Designing a minibinder against an archaeal ACT domain-containing protein

The target is an ACT domain-containing protein from Archaea, or possibly one domain of it: MKTVTIVSDDKIGVLADISYILSKAKINIESINADVVSGKGIITLSLSDAEKGKEVLESAGFNVEEINSVVVKLDDKPGELNKVTAALSKEDVSIKNVHMVSKDGKNTVLSLVVDNPRKAAMILKDRLITKESVY

The starting minibinder is: DKELKKAVKELIKVIEKKGEKEPKKVKVKDSSGKEVEVEASNNQALVYLFNYVNAKKNGDGDAEDYERKLEAILKFWGDKELLKAFKKVIKAAQ

The two are predicted to dock like this:
């Protein structure tokens, strides 16, 4: 299964709306990780049809990250991103895109688009917002 | 439909307030009567809740299994507000 991640200011309202939208689209949910990090609700869903799920959620106005993006929390200090990119490169995982989800002066939350999300999640498990098994 | 969505939102709020922060395992009987273990975590309760709602709306027979598993988690936490909100969801899904 593939994952989608929703970023929102209102975690509780988003969950209820997501449940309704995915039910109408007949999309099965295998797992949910929902947390608040740096003032943002970060909701990662493992879906049977992530492409359709992303489409219907975006059509409803939700901010949806790229499918299978790996969402990590870093200390907001120099060199932390370099540690992430070095760890991935060492294991032959390529980063295709990096998107800053939030930043609060203590933590930076990044969404990583990689060529091997499951492997990236295993490598970065200590930094993941969601459990590595979701990927 | 609007009544179900409101009841679901209420249960989600109470889970966030009263649920567990660290997961524990609880025992529940599946549809065949076999005892299985489920993780009593906020995230797992949400999965059972959303899949329950999906199953009820689409006529899926697995709705009773999701309901039983969700109920087991909520009863394990033992909070009266959680159980009241759960009952509202079940009633609204009829």
């Amino acid at each position: 299964m593939k994952t989608v991640t929703i970023v929102s200011d209102d975690k509780i309202g988003v969950l209820a709306d997501i449940s309704y939208i995915l039910s109408k689209a007949k999309i099965n949910i295998e797992s949910i990780n929902a947390d608040v990090v740096s003032g943002k609700g970060i909701i990662t869903l493992s879906l049977s049809d992530a492409e359709k799920g992303k489409e219907v959620l975006e059509s409803a106005g939700f901010n949806v990250e790229e499918i299978n993006s790996v969402v990590v929390k870093l200390d907001d200090k120099p060199g932390e991103l370099n540690k992430v990119t070095a760890a991935l490169s060492k294991e032959d995982v390529s980063i295709k895109n990096v998107h800053m989800v939030s930043k609060d002066g203590k933590n930076t939350v990044l969404s990583l688009v990689v060529d091997n999300p499951r492997k990236a999640a295993m490598i970065l498990k200590d930094r993941l917002i969601t459990k590595e098994s979701v990927y | 439909d609007k009544e179900l969505k409101k009841a679901v939102k209420e249960l989600i709020k109470v889970i966030e307030k009263k649920g567990e922060k660290e997961p524990k395992k609880v025992k529940v009987k599946d549809s065949s009567g076999k005892e299985v273990e489920v993780e009593a975590s906020n995230n797992q309760a949400l999965v059972y809740l959303f899949n329950y709602v999906n199953a009820k709306k689409n006529g899926d027979g697995d709705a009773e299994d999701y309901e039983r598993k969700l109920e087991a988690i909520l009863k394990f936490w033992g909070d009266k507000e959680l159980l009241k909100a759960f009952k509202k969801v079940i009633k609204a899904a009829q």

All structures and binding outcomes here are computed predictions, not experimental measurements.

Problem: Is it true that Asp1Ile and Asn54His in the starting binder would leave binding unaffected?

Solution: No, predicted binding drops. His54 hydrogen-bonds to target Ser23 and Asn28, but Ile1 gives up the aspartate's hydrogen bond to target Tyr20. Binder Glu39 also loses its salt bridge to target Lys131. The losses may outweigh the gains, and the starting design stays.

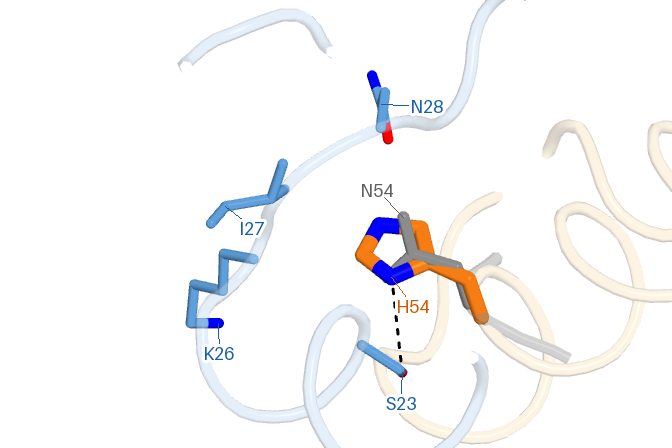
Asn54His is shown with the old side chain in gray, the new one in orange, and target Ser23, Lys26 and Asn28 in blue. Throughout, dashed lines are the polar contacts of just the one model drawn; a bond that most other predictions lack is treated as absent in the text.

Problem: What consequence do Glu39Tyr, Phe50Met and Asn58Glu have for binding?

Solution: Predicted binding becomes much weaker, and all three are discarded. Phe50, on the binder's second helix, had rested against target Leu15, Ile29 and Ile32, while Glu39 paired with target Lys131 and Asn58 touched target Lys26. The variant cannot be placed reliably, so its contacts offer no explanation.

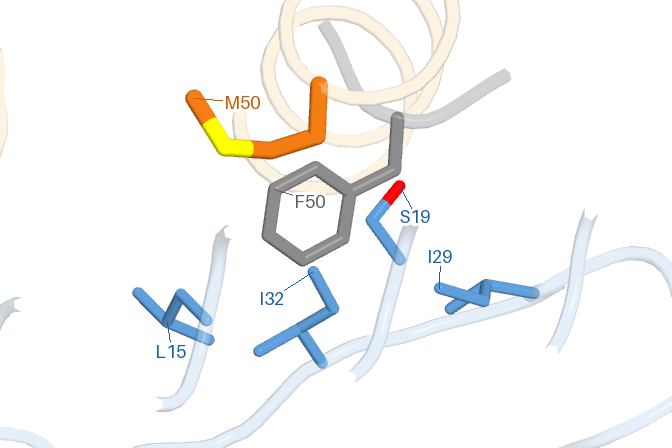
Phe50Met is shown among target Leu15, Ser19, Ile29 and Ile32.

Problem: If you tried Asp1Leu with Asn58Asp, what outcome would you anticipate?

Solution: A steep decline is predicted, so the starting design stands. The original residues met target Tyr20 and Lys26, respectively. Although aspartate near a lysine sounds attractive, no trustworthy arrangement emerges to show whether they pair.

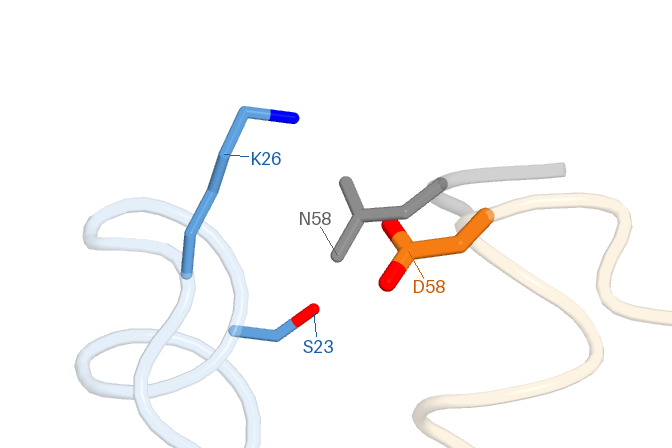
Asn58Asp appears beside target Ser23 and Lys26.

Problem: Is binding impaired by Lys5His and Lys13Ile, both in the binder's first helix?

Solution: Not at all; it is predicted to be enhanced, making this the best design so far. His5 trades a salt bridge with target Asp17 for a hydrogen bond and settles against target Ala16 and Tyr20. Ile13 touches target Ile12, as the lysine did. The ring's broader contact or the better hydrophobic match at position 13 could be responsible.

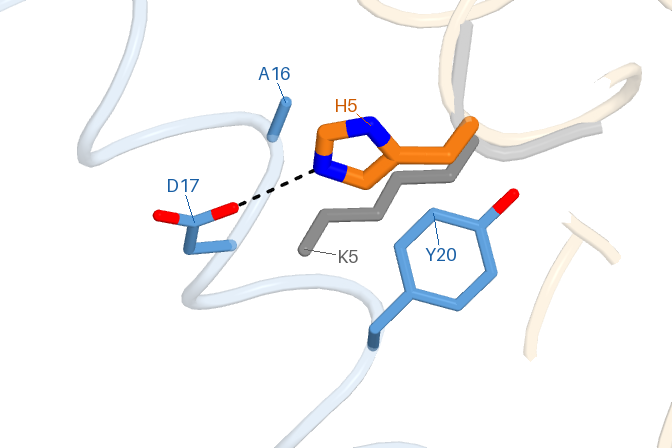
Lys5His is shown with target Ala16, Asp17 and Tyr20.

Problem: Can you tell me what Leu46Lys and Phe50Leu do to affinity for the target?

Solution: They lower predicted affinity sharply and are not kept. Leu46 had grazed target Leu15 and Ile32, part of the hydrophobic patch under binder Phe50. Burying a charge there could be costly, but the variant's placement is uncertain and neither substitution is tested alone.

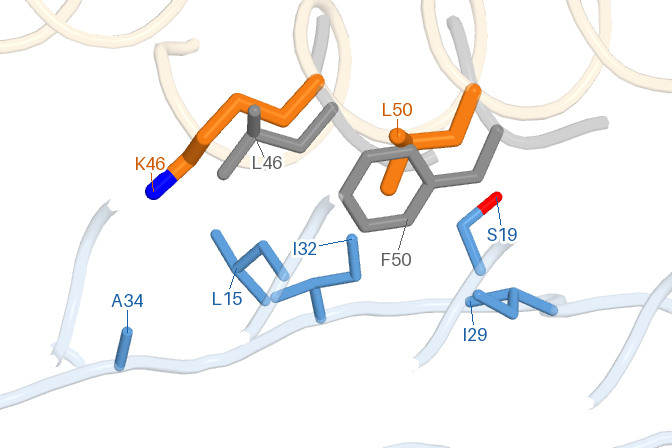
Phe50Leu and Leu46Lys appear near target Leu15, Ile29 and Ile32.

Problem: Would Glu16Asp, Asn54Ile and Lys57Leu leave binding unaffected?

Solution: No, predicted binding rises, and all three enter the best design so far. Asp16 preserves the salt bridge to target Lys11. Ile54 exchanges hydrogen bonds to target Asn28 and the Ile27 backbone for packing across Ser19, Ser23 and Ile29. Leu57 lies against target Tyr20 and Ser23, which the lysine only brushed. Added nonpolar contact plausibly helps, though the credit belongs to the set.

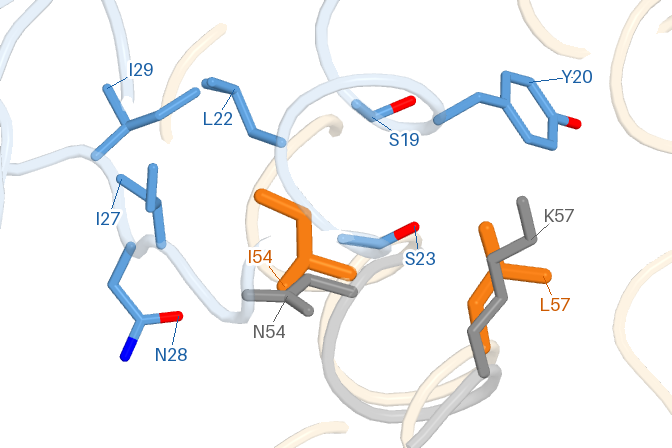
Asn54Ile and Lys57Leu are shown with target Ser19, Tyr20, Ser23 and Ile29.

Problem: What happens to binding with Asp16Ser and Ile54Arg?

Solution: It is predicted to weaken, so neither is retained. Ser16 touches target Tyr135 but forfeits the salt bridge to Lys11. Arg54 hydrogen-bonds to target Ser23 and Asn28 while losing the isoleucine's contact with Ser19 and Ile29. The new polar contacts apparently fail to repay those losses.

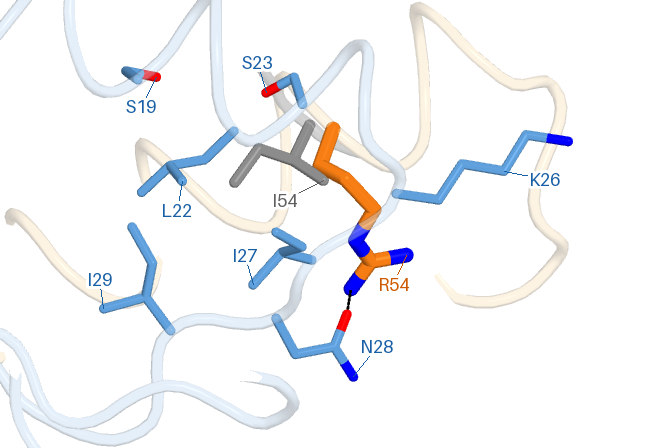
Ile54Arg appears with target Ser19, Ser23, Asn28 and Ile29.

Problem: What would you anticipate from Asn43Met, Phe50Leu and Leu57Phe?

Solution: A large decline in predicted binding, and the set is dropped. Met43 lacks the asparagine's hydrogen bond to the backbone of target Ala34. Leu50 here falls short of target Leu15 and Ile32, while Phe57 keeps the same partners as leucine. The lost bond may matter, but the effects cannot be separated.

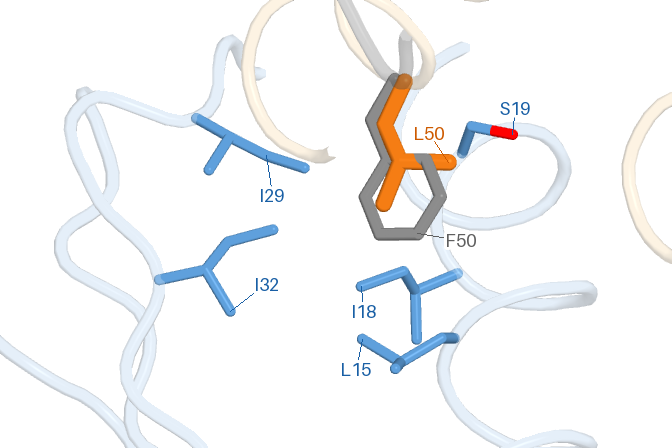
Phe50Leu is shown among target Leu15, Ile18, Ile29 and Ile32.

Problem: Is binding impaired by Val8Phe and Asp16Val?

Solution: Yes, severely in the prediction, and both are discarded. Valine cannot reproduce the salt bridge from Asp16 to target Lys11, and phenylalanine adds bulk where Val8 skimmed target Ala16 and Tyr20. Without a dependable model of the complex, either cause remains conjecture.

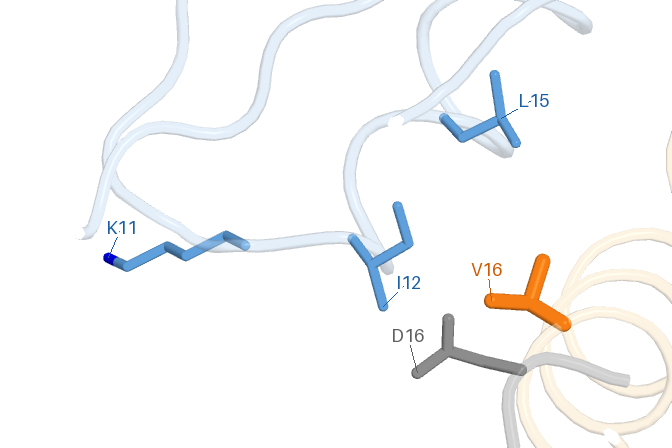
Asp16Val appears beside target Lys11, Ile12 and Leu15.

Problem: What do Ile13Val, Ile54Ala and Asn58Ala do to affinity?

Solution: They greatly lower computed affinity and are set aside. Val13 hardly reaches target Ile12, Ala54 keeps only target Ser23, and Ala58 loses the hydrogen bond that Asn58 now makes to that serine's backbone. Every side chain shrinks, which probably leaves the interface underfilled.

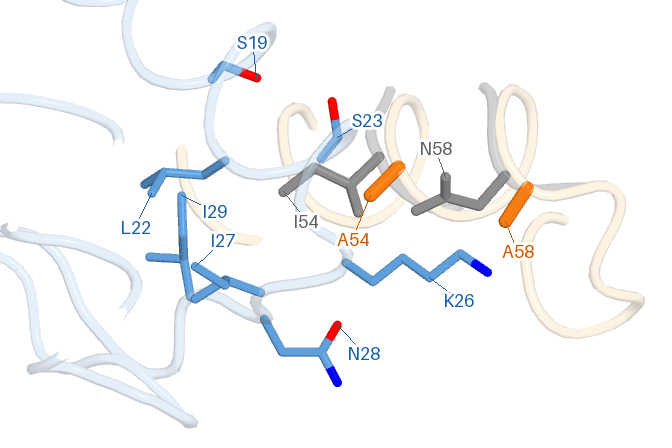
Ile54Ala and Asn58Ala are shown with target Ser19, Ser23, Lys26 and Ile29.

Problem: Is it true that His5Leu and Ile54Asp would make no difference to binding?

Solution: No, modelled binding drops, and the best design so far stands. Leu5 merely grazes target Ala16, losing the histidine's hydrogen bonds to Asp17 and Tyr20. Asp54 hydrogen-bonds to target Ser23 but leaves Ser19 and Ile29. A charge may be poorly suited to this partly nonpolar spot.

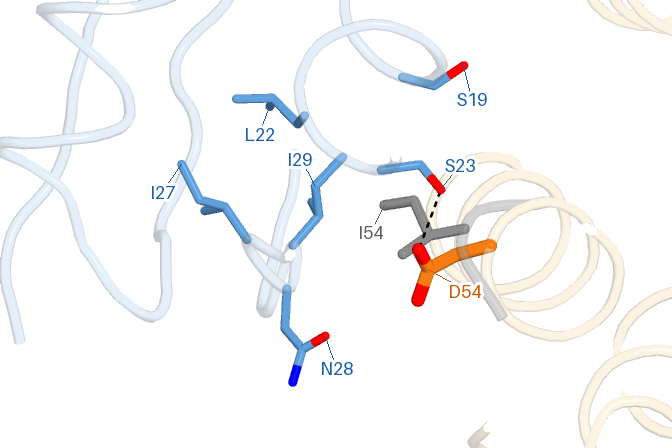
Ile54Asp appears near target Ser19, Ser23 and Ile29.

Problem: What consequence do Asp1Leu and Ile12Tyr in the binder have for binding?

Solution: Predicted binding becomes far weaker, so neither stays. Leu1 gains contact with target Tyr20. Tyr12 still meets target Ile12 and Leu15 but loses Ala16, and binder Asn43 moves its hydrogen bond from the backbone of target Ala34 to that of Ile32. The larger ring may nudge the binder out of position.

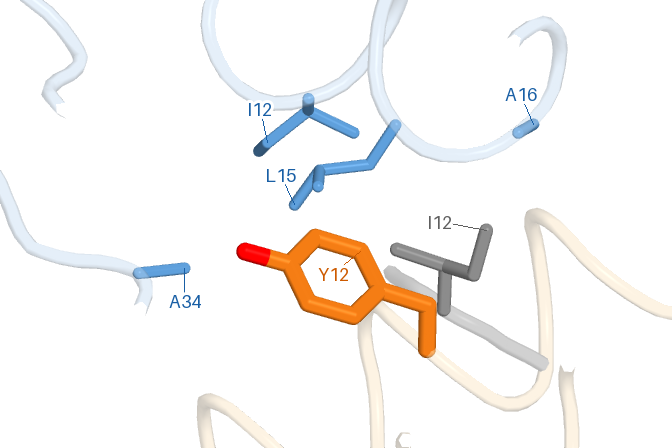
Binder Ile12Tyr is shown with target Ile12, Leu15 and Ala16.

Problem: If you tried Asn43Trp and Asn51Trp, what would you expect?

Solution: Predicted binding declines drastically, and both asparagines remain. They hydrogen-bond to the target backbone at Ala34 and Ile29, respectively. Bulky tryptophans probably cannot reproduce these close polar contacts, although the variant gives no reliable structure to check.

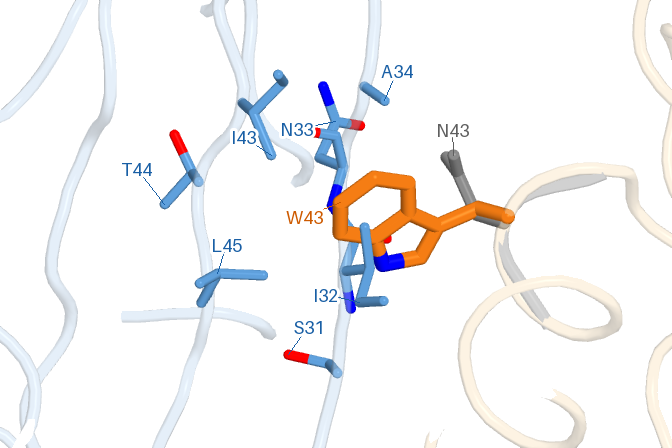
Asn43Trp is laid onto the earlier design's pose beside target Ile32, Asn33 and Ala34.

Problem: Is binding impaired by Leu4Thr and Phe50Leu?

Solution: No, predicted binding is enhanced, and this becomes the best design so far. Thr4 has less contact with target Tyr20 than leucine had. Leu50 gives up target Leu15 but nestles against Ile18, Ile29 and Ile32, with a backbone hydrogen bond to Ser19. The contacts do not clearly explain the gain. Phe50Leu also appears in two earlier rounds that fare badly, so its companions evidently matter.

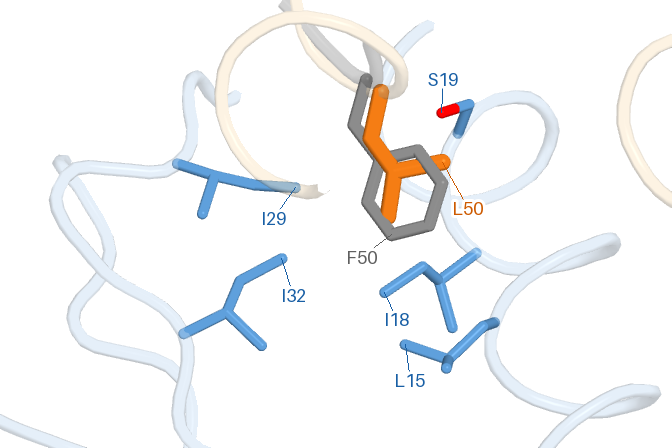
Phe50Leu appears with target Ile18, Ser19, Ile29 and Ile32.

Problem: Can you tell me what Asn43Glu, Leu50Val and Ile54Leu do to affinity?

Solution: They lower predicted affinity and are not adopted. Glu43 gains a salt bridge to target Lys131 but abandons Ile32 and the Ala34 backbone. Val50 retains the leucine's partners, whereas Leu54 loses target Ile29. That suggests, without proving, that the cost lies at positions 43 and 54.

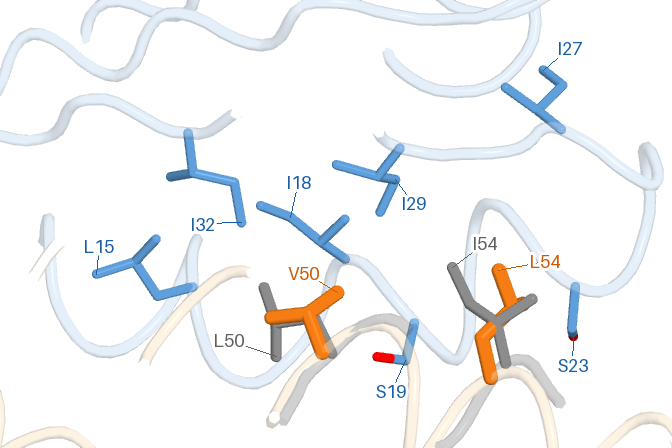
Leu50Val and Ile54Leu are shown with target Ile18, Ser23, Ile29 and Ile32.

Problem: Would Thr4Val, Val8Leu and Leu46Ala leave binding as it is?

Solution: No, predicted binding falls steeply, and none is kept. Leu8 reaches target Ala16, but Val4 has no lasting contact and Ala46 loses target Leu15. Binder His5 also lets go of target Tyr20, and binder Asn43 loses its bond to target Ala34, suggesting a disturbance across both helices.

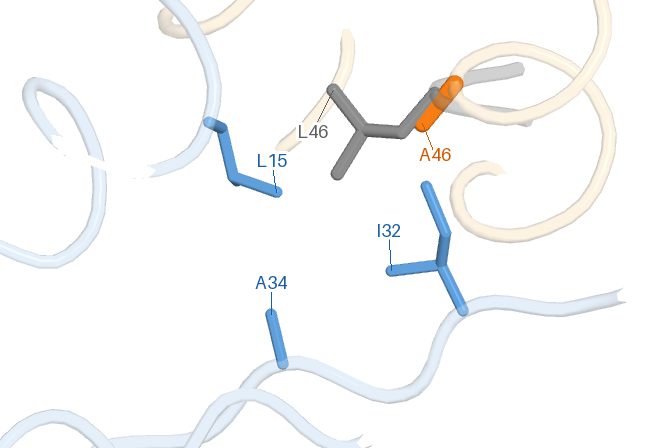
Leu46Ala appears beside target Leu15, Ile32 and Ala34.

Problem: What consequence do His5Arg and Ile54Asn have for binding?

Solution: Essentially none is predicted, so the best design so far is retained. Arg5 forms a salt bridge with target Asp17 in place of the histidine's wider contacts. Asn54 loses target Ser19 and Ile29 but hydrogen-bonds to the Ile27 backbone. These polar gains may offset the lost packing.

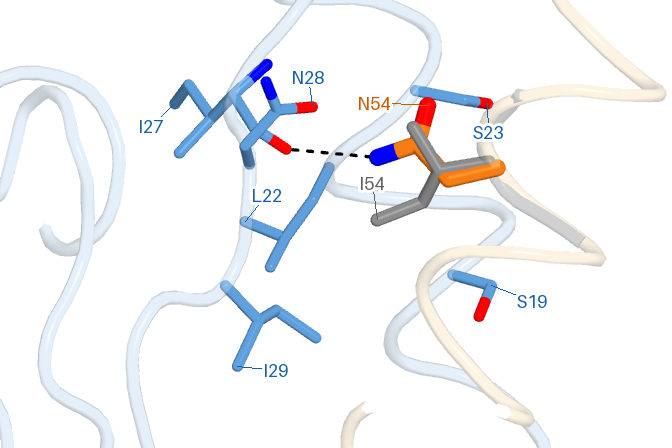
Ile54Asn is shown with target Ser19, Ser23, Ile27 and Ile29.

Problem: If you tried Leu50Thr, Ile54Leu and Leu57Tyr, what outcome would you anticipate?

Solution: A decline in predicted binding, and the set is discarded. Thr50 and Leu54 each lose target Ser19 and Ile29, while Tyr57 loses target Tyr20. Thinner packing along the binder's second helix is a likely cause.

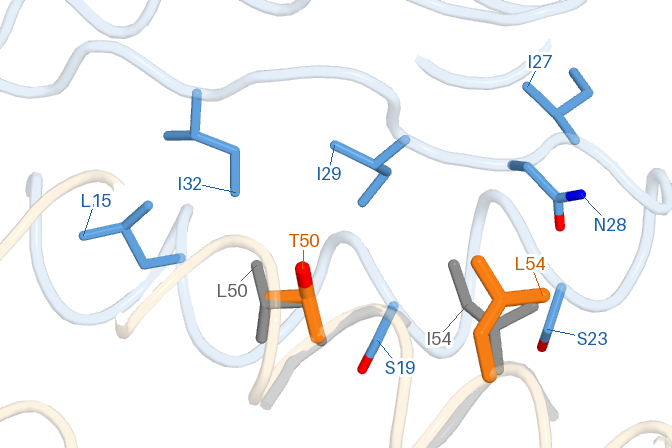
Leu50Thr and Ile54Leu appear with target Ser19, Ser23, Ile29 and Ile32.

The best design overall comes from round 14 and is predicted to bind far better than the start. It carries Leu4Thr, Lys5His, Lys13Ile, Glu16Asp, Phe50Leu, Asn54Ile and Lys57Leu: DKETHKAVKELIIVIDKKGEKEPKKVKVKDSSGKEVEVEASNNQALVYLLNYVIAKLNGDGDAEDYERKLEAILKFWGDKELLKAFKKVIKAAQ

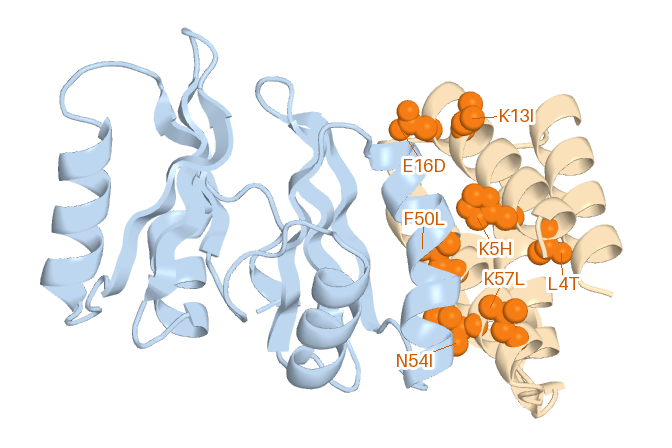
The final complex shows the target in pale blue and the binder in pale orange, with side chains that differ from the start as orange spheres.

What, then, does this target want? The predictions favor a hydrophobic center of moderately sized aliphatic side chains. Binder Ile12 and Ile13 cover the area around target Ile12, while binder Leu46, Val47 and Leu50 cover target Leu15, Ile18, Ile29 and Ile32. Binder Val53, Ile54 and Leu57 extend the packing over target Ser19, Tyr20 and Ser23.

Around that center, they favor well-matched polar residues: an acid at binder position 16 for target Lys11, histidine at 5 for target Asp17 and Tyr20, and asparagines at 43, 51 and 58 for the target backbone at Ala34, Ile29 and Ser23. Arginine at 5 together with asparagine at 54 does about as well.

The predictions disfavor designs with large aromatics at binder positions 8, 12, 43, 51 or 57, charges or alanine at 46 or 54, or no acid at 16. Since every round changes several residues, these warnings apply most firmly to the combinations tried.